# Recognition of a HIT domain-containing protein by a nanobody

The site on this HIT domain-containing protein, from the Terrabacteria group, posed a mixed chemical problem. Hydrophobic side chains lay beside histidines, amides and carboxylates, so a binder had to cover nonpolar surface while replacing the hydrogen bonds that polar groups lose on leaving water. All structures and outcomes here were computed rather than measured.

Target: MDCLFCKMIKGDVPCKKIYEDDLVIGILDLYPDSDGHTLIIPKEHYEDLTKIPNELLIHINDVVKEIMPTLMDKMKAKSFSTRVNYGESQAIKHYHMHLLPNYHMKPVTIKQDEAYDILKDVFKSN

Starting nanobody: EVQLVESGGGLVQAGGFLRLSCELRGSTIDGYVVAWFRQAPGKEREFVAGMKHQSYDAEFVKGRFTISRDNAKSTVYLQMSSLKPEDTAIYFCARAGGDYGAVYEEDYAYWGRGTQVTVSS

The predicted pose of the binder on its target:
Amino acid sequence: MDCLFCKMIKGDVPCKKIYEDDLVIGILDLYPDSDGHTLIIPKEHYEDLTKIPNELLIHINDVVKEIMPTLMDKMKAKSFSTRVNYGESQAIKHYHMHLLPNYHMKPVTIKQDEAYDILKDVFKSN
Amino acid sequence: EVQLVESGGGLVQAGGFLRLSCELRGSTIDGYVVAWFRQAPGKEREFVAGMKHQSYDAEFVKGRFTISRDNAKSTVYLQMSSLKPEDTAIYFCARAGGDYGAVYEEDYAYWGRGTQVTVSS
Repeated sequence: MDCLFCKMIKGDVPCKKIYEDDLVIGILDLYPDSDGHTLIIPKEHYEDLTKIPNELLIHINDVVKEIMPTLMDKMKAKSFSTRVNYGESQAIKHYHMHLLPNYHMKPVTIKQDEAYDILKDVFKSN
Repeated sequence: EVQLVESGGGLVQAGGFLRLSCELRGSTIDGYVVAWFRQAPGKEREFVAGMKHQSYDAEFVKGRFTISRDNAKSTVYLQMSSLKPEDTAIYFCARAGGDYGAVYEEDYAYWGRGTQVTVSS
């Protein structure tokens, strides 16, 4: 079974990548719930929260801690939420964490492409 | 039980207009991507347009189609203008199953039966 996120990681399917390190990528959601809505996705395929190694969860949290202040600044956000879904609400069975600047505090005001223009070079020197 | 019911298809002359509707029964549309796909005879189903808070359109529509939604009626619309014979297809409404949906049919868990649009030259 070909996983959509695995295809994006391989470069077989396009995505709007704003972050990458040896273990994860960060991509923008096409239908954001807030300005700058980002998905942090491990490069290794783990189906869900029950399968992903704790060491990788620690790394993902470290990445969030590193990028959150700048992501909030660029999106003019005063709050920040993360969300991990499990079960029926998890659409793609490849673990991913949603990063949501200003989630439920302000309406979405920009499209994915506009957020990408703001963010595409911000984290590249990582 | 989630059901999607399309309507508004029909026969129209090239350059004409149609408005498709998709009513979602057994679900709100809040928090979900709802999209239109189409399938011409002998071709694969292709993404047309989708929407949650913001819309996203396929390149081939080039502003000719506008997706919109009425959350109170749990209804999504596709306003089609400047129709071409190449737009002839069965149009399907689909809702994402969970926390992600983009432009691929595999992203969508619930599908309507479709409505035929035929554009004559």

Numbering runs sequentially along each chain and follows no antibody scheme. Initially, the binder's CDR3 placed Asp99 among target Asn85, His96 and His98, and Tyr100 against target Leu4, Phe5, Leu39 and Ile92. CDR2 lay along target Leu30, Tyr31, Asp33, Val108 and Lys111. Each step was built on and compared with the best design so far, called the reference.

1. The Asp99Gly + Tyr104Ser + Tyr108Arg variant was predicted to bind far worse than the starting design. It gave up Asp99's hydrogen bonds to target Asn85, His96 and His98, and the ring that Tyr104 had laid against target Leu4 and Val13. No reliable pose emerged, and the three effects could not be separated.

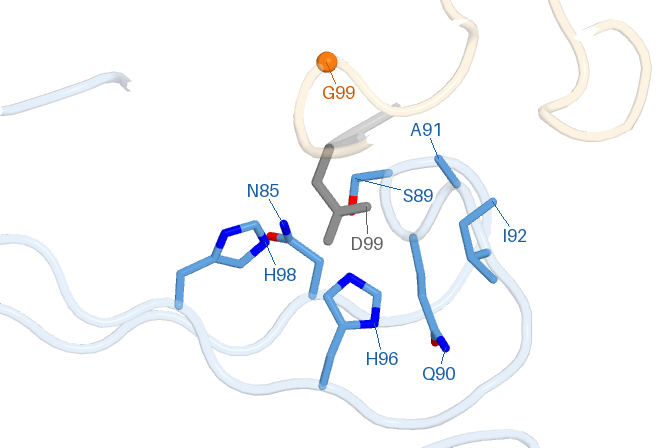
Asp99Gly overlaid on the reference pose near target Asn85, His96 and His98, with the old side chain gray, the new orange and target residues blue. Dashes in these pictures mark polar contacts in a single prediction; the description keeps to bonds found in a majority of the models.

2. Tyr56His + Ala102Gly + Tyr108Phe strengthened modelled binding, and the variant became the reference. His56 rested on target Leu30 and Tyr31 as tyrosine had, and Gly102 kept the backbone hydrogen bond to Tyr31. Binder position 108 lost a marginal contact with that same tyrosine. These small differences did not explain the gain.

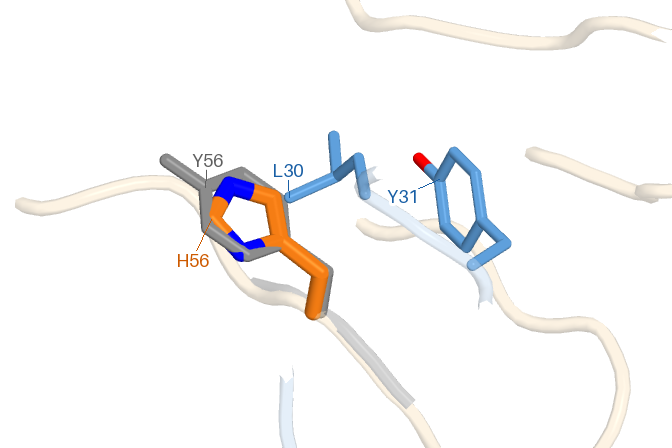
Tyr56His beside target Leu30 and Tyr31.

3. According to the prediction, Gly102Leu + Asp107Glu bound far worse than the reference. Leu102 retained the backbone hydrogen bond and added packing against target Met8 and Leu30, while Glu107 met target Leu4. A salt bridge from binder Glu106 to target Lys7 disappeared. The added packing may have come at the price of a strained loop.

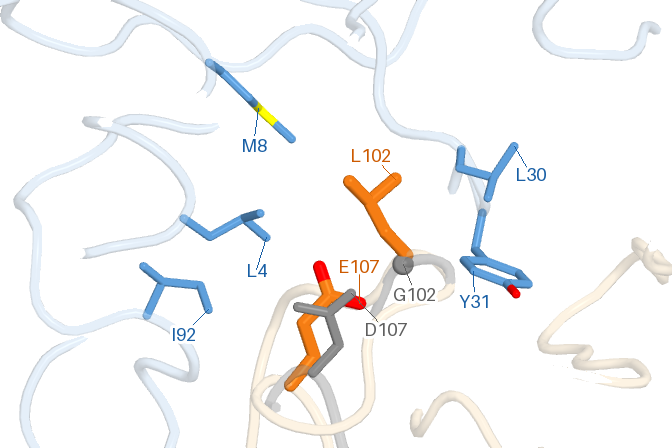
Gly102Leu + Asp107Glu with target Leu4, Met8, Leu30 and Tyr31.

4. With Gly101Trp + Gly102Ile applied, expected binding was greatly reduced. Both glycines had lain by target Tyr31, the first grazing it and the second bonding through its backbone. The variant could not be placed with confidence, perhaps because this stretch of CDR3 lacked room for two bulky residues.

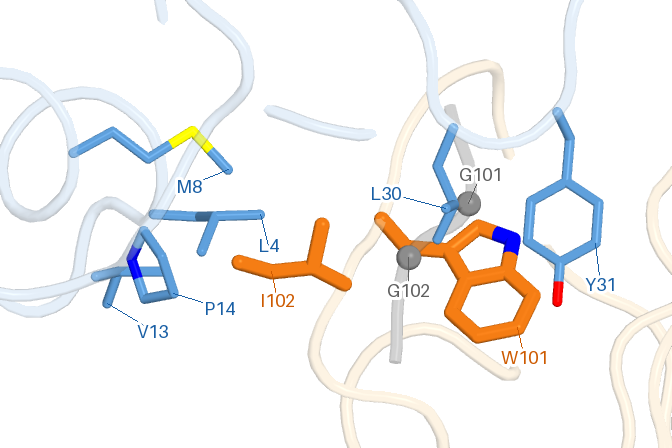
Gly101Trp + Gly102Ile with target Met8, Val13, Leu30 and Tyr31.

5. The Val33Ala + Tyr100Phe variant was computed to bind far worse. Ala33 still touched target Tyr31, and Phe100 kept all of tyrosine's hydrophobic partners, although binder Tyr104 lost its packing against target Leu4. The smaller side chain or the missing hydroxyl could have been responsible, but the contacts hardly accounted for so large a loss.

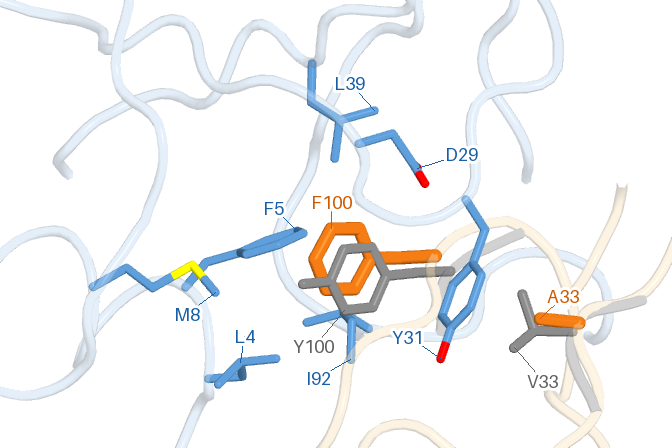
Val33Ala + Tyr100Phe with target Leu4, Phe5, Tyr31, Leu39 and Ile92.

6. Gly101Ile made modelled binding much weaker. Isoleucine pressed against target Tyr31, which glycine had only brushed, but binder His56 lost contact with that ring. Binder Asp99 also parted from target Gln90, and binder Glu106 from target Lys7. The branched side chain apparently gained its contact by disturbing others.

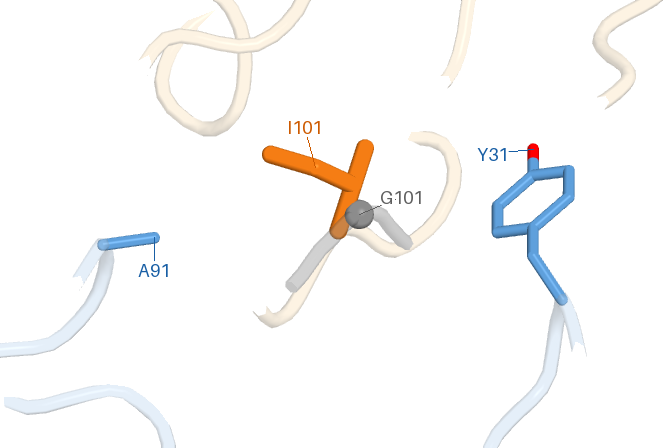
Gly101Ile near target Tyr31 and Ala91.

7. The prediction put His53Phe + Gly102Val far below the reference. His53 had hydrogen-bonded to target Asp33 and leaned on Val108. Phenylalanine could not supply that bond, and valine added branching where the binder backbone met target Tyr31. Without a dependable pose, either explanation remained possible.

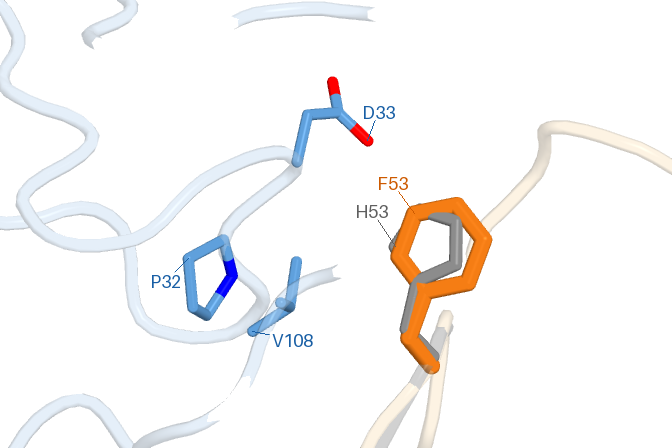
His53Phe overlaid on the reference pose near target Pro32, Asp33 and Val108.

8. With Gly102Lys alone, predicted binding fell steeply. Glycine had bonded to target Tyr31 through its backbone, whereas the lysine variant gave no credible complex. A long, charged side chain seemed ill suited to so close an approach.

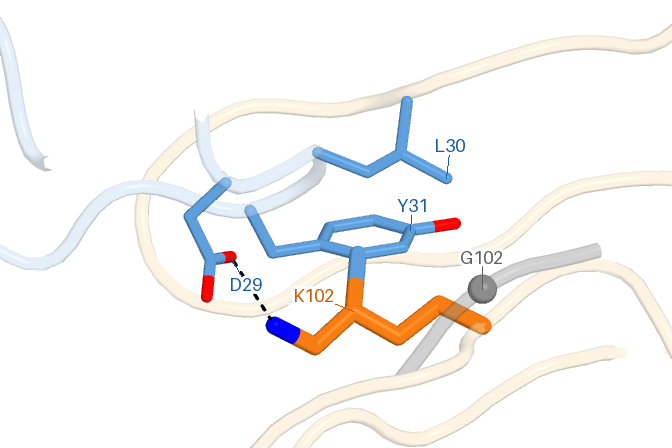
Gly102Lys with target Asp29, Leu30 and Tyr31.

9. The Ala96Ser + Gly101Ala variant was predicted to bind better and became the reference. Binder position 96 made no lasting target contact before or after, and Ala101, like glycine, only skimmed target Leu30 and Tyr31. Elsewhere, binder Lys52 gained packing against Tyr31 and binder Ser55 a hydrogen bond to target Lys111, suggesting an indirect effect through loop shape. The salt bridge to target Lys7 vanished here too, so its loss alone was unlikely to explain steps 3 and 6.

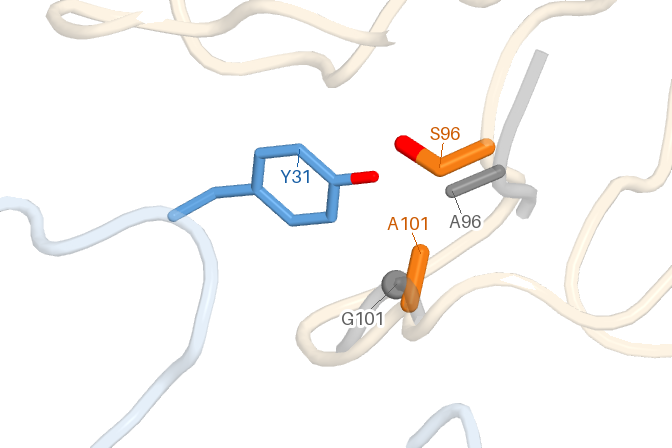
Ala96Ser + Gly101Ala with target Tyr31.

10. Gln54Val + Ser55Asp + Ala101Met left the binder with much lower computed affinity. The mutations removed Gln54's hydrogen bond to the backbone of target Val108, replaced the serine bonded to target Lys111, and added bulk near target Leu30 and Tyr31. The resulting pose was too uncertain to show which change mattered.

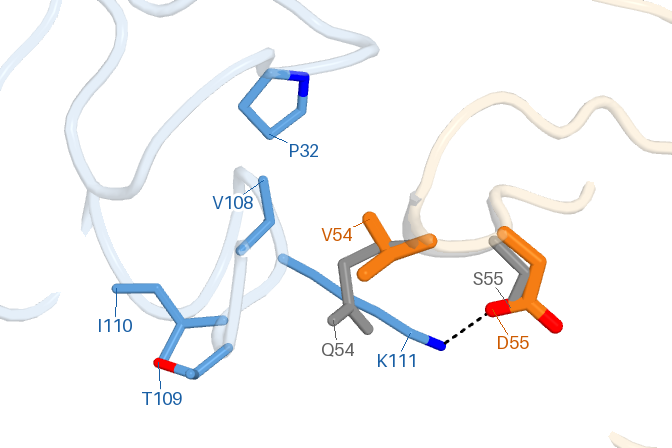
Gln54Val + Ser55Asp with target Pro32, Val108, Ile110 and Lys111.

11. According to the prediction, Gln54Val alone bound better than the reference, and it was carried forward. Valine gave up the hydrogen bond to target Val108 and contact with Ile110, but packed against Pro32 as well as Val108 and Lys111. A compact nonpolar group probably suited this surface and cost less to desolvate. The loss in step 10 therefore pointed to Ser55Asp, Ala101Met or their combination.

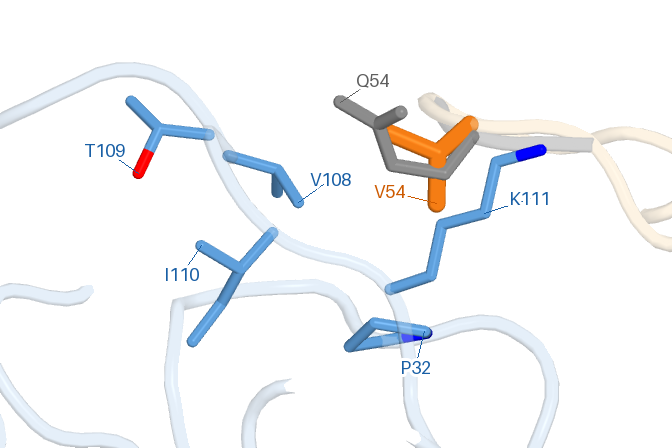
Gln54Val with target Pro32, Val108, Ile110 and Lys111.

12. With Gly50Ala + Asp99Val applied, expected binding dropped sharply. Gly50 had made only glancing contact with target Tyr31, whereas Asp99 had bonded to target Asn85, His96 and His98. Valine's inability to make those bonds was a plausible cause, although no trustworthy pose was found.

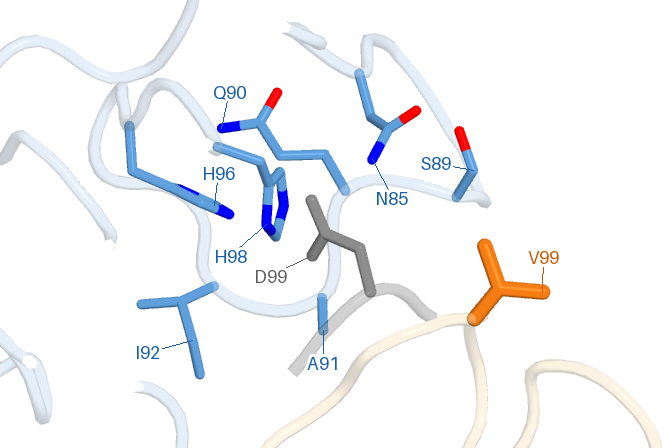
Asp99Val overlaid on the reference pose near target Asn85, His96 and His98.

13. The Val33Asn + Asp99Phe variant was predicted to bind far worse. The binder adopted a different pose, in which Asn33 and Phe99 only brushed target Glu66 and Asp62, respectively. Losing both valine's packing against target Tyr31 and aspartate's polar network presumably left too little to hold the original orientation.

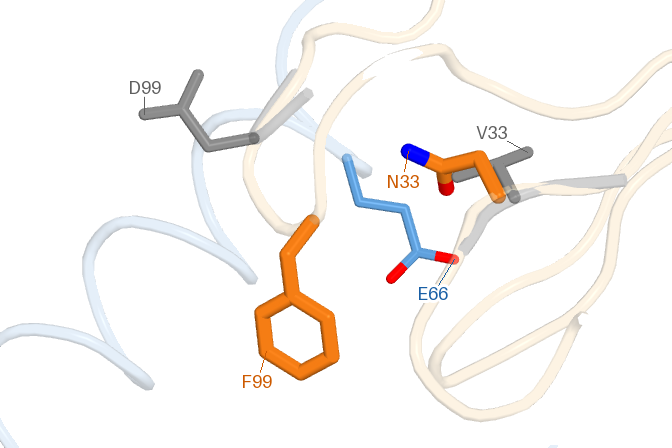
Val33Asn + Asp99Phe with target Glu66, the previous binder overlaid on the new pose.

14. Lys52Tyr + His53Ile + Tyr100Trp greatly weakened modelled binding. The salt bridge from Lys52 to target Asp33 became impossible, the ring resting on target Val108 was removed, and tryptophan may have been too large for the patch around target Phe5 and Leu39. No well-defined complex was available to distinguish these effects.

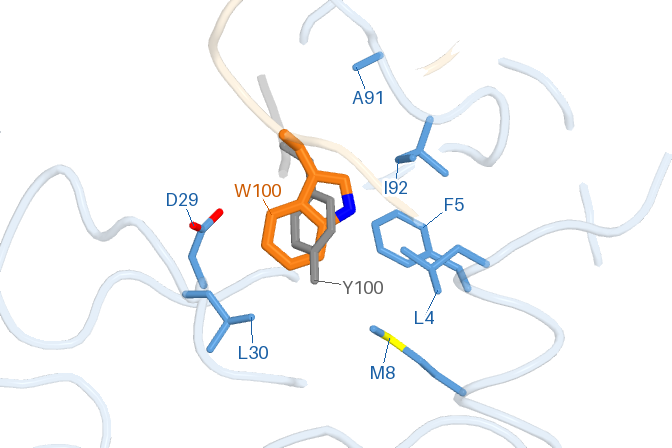
Tyr100Trp with target Leu4, Phe5, Met8 and Ile92.

15. The prediction placed Gly98Met + Tyr100Lys far behind the reference. Met98 scarcely reached target Ser89. Lys100 exchanged tyrosine's hydrophobic contacts for a salt bridge to target Asp29, while binder Asp99 lost hydrogen bonds to target Ser89 and His96. The new ion pair apparently could not repay these losses.

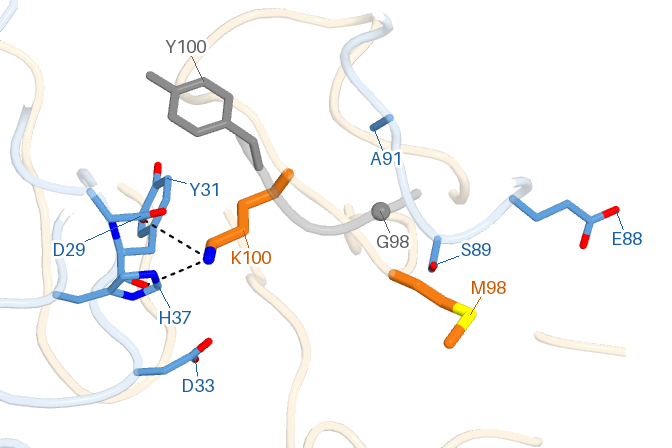
Gly98Met + Tyr100Lys with target Asp29, Glu88, Ser89 and Ala91.

16. With Gly50Tyr + His53Phe, computed binding was severely reduced. Gly50 had just reached target Tyr31, and His53 had lain against target Val108. Crowding by the new tyrosine was conceivable, but the pose was unresolved, and His53Phe, also present in step 7, was never tested alone.

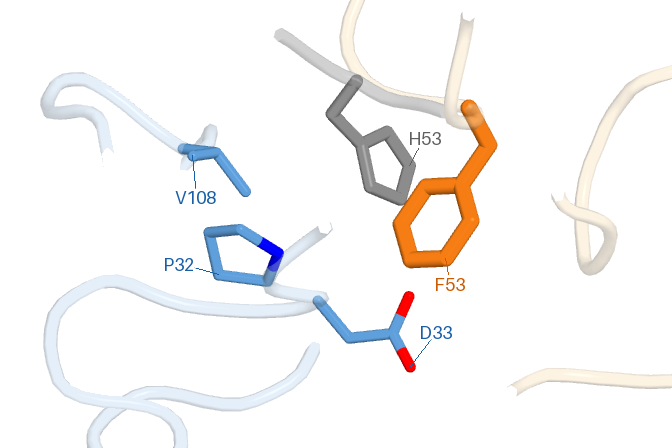
His53Phe overlaid on the reference pose beside target Pro32, Asp33 and Val108.

17. The Val33Tyr + Asp99Ile + Gly102Lys variant was expected to bind far worse. It enlarged a residue touching target Tyr31, removed the carboxylate facing the target histidines, and gave no convincing pose. Gly102Lys had sufficed for a large predicted loss in step 8, so little could be concluded about the other mutations.

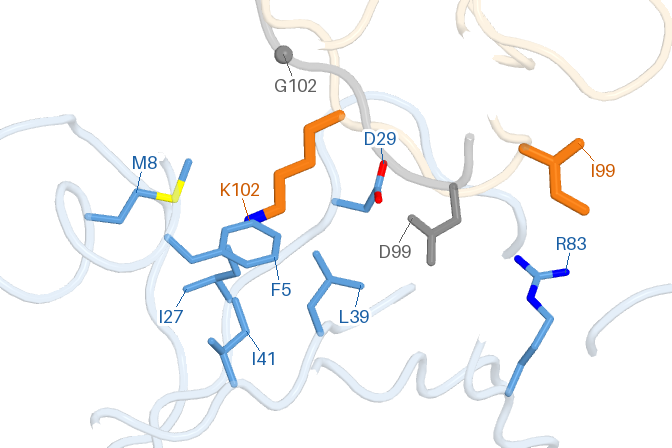
Asp99Ile + Gly102Lys overlaid on the reference pose, with target Phe5, Met8, Asp29 and Leu39.

18. Asp99Glu + Tyr100His made predicted binding much weaker. Glu99 kept the hydrogen bonds to target Asn85, His96 and His98 but lost those to Ser89 and Ala91, suggesting that its extra methylene displaced the loop. His100 bonded to target Asp29 and still touched Phe5 and Ile92, but no longer covered Leu4 or Leu39.

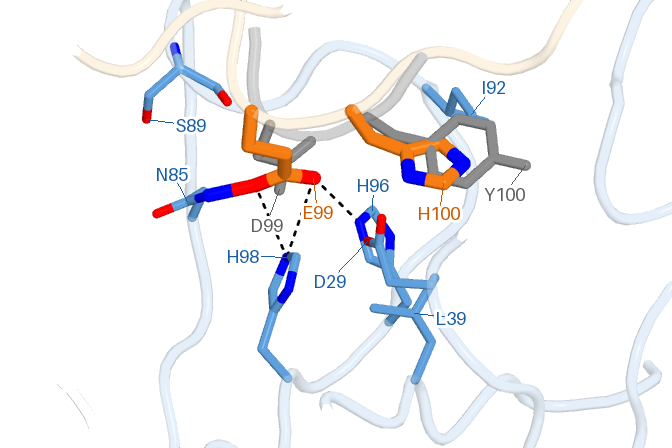
Asp99Glu + Tyr100His with target Asp29, Asn85, Ile92, His96 and His98.

The best design was that of step 11, which carried Gln54Val + Tyr56His + Ala96Ser + Gly101Ala + Ala102Gly + Tyr108Phe and was predicted to bind far better than the start.

Final nanobody: EVQLVESGGGLVQAGGFLRLSCELRGSTIDGYVVAWFRQAPGKEREFVAGMKHVSHDAEFVKGRFTISRDNAKSTVYLQMSSLKPEDTAIYFCARSGGDYAGVYEEDFAYWGRGTQVTVSS

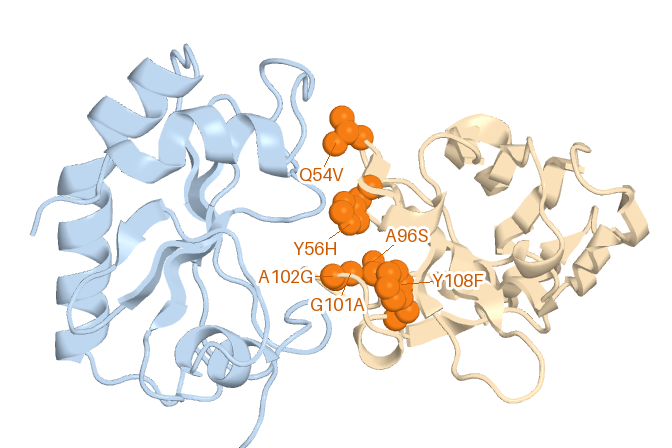
The final complex, with the target pale blue, the binder pale orange and side chains differing from the start as orange spheres.

The predictions favored a binder with a short carboxylate, Asp99, facing target Asn85, His96 and His98, and an adjacent aromatic residue, Tyr100, covering the hydrophobic patch. Every variant that replaced either fared far worse, even with glutamate or phenylalanine, although each carried other mutations too. Around target Tyr31, the favored design used packing from Val33, Lys52 and His56 and a backbone hydrogen bond from Gly102. Binder Lys52 also paired with target Asp33, and binder Tyr104 covered target Leu4 and Val13.

Near target Pro32, Val108 and Lys111, the predictions preferred nonpolar valine to glutamine at binder position 54, the only gain traced to a single mutation, with His53 and the hydrogen-bonding Ser55 retained on either side. They argued against bulk at binder positions 101 and 102, where only glycine and alanine appeared in favored designs and larger residues accompanied steep losses even when they added contacts.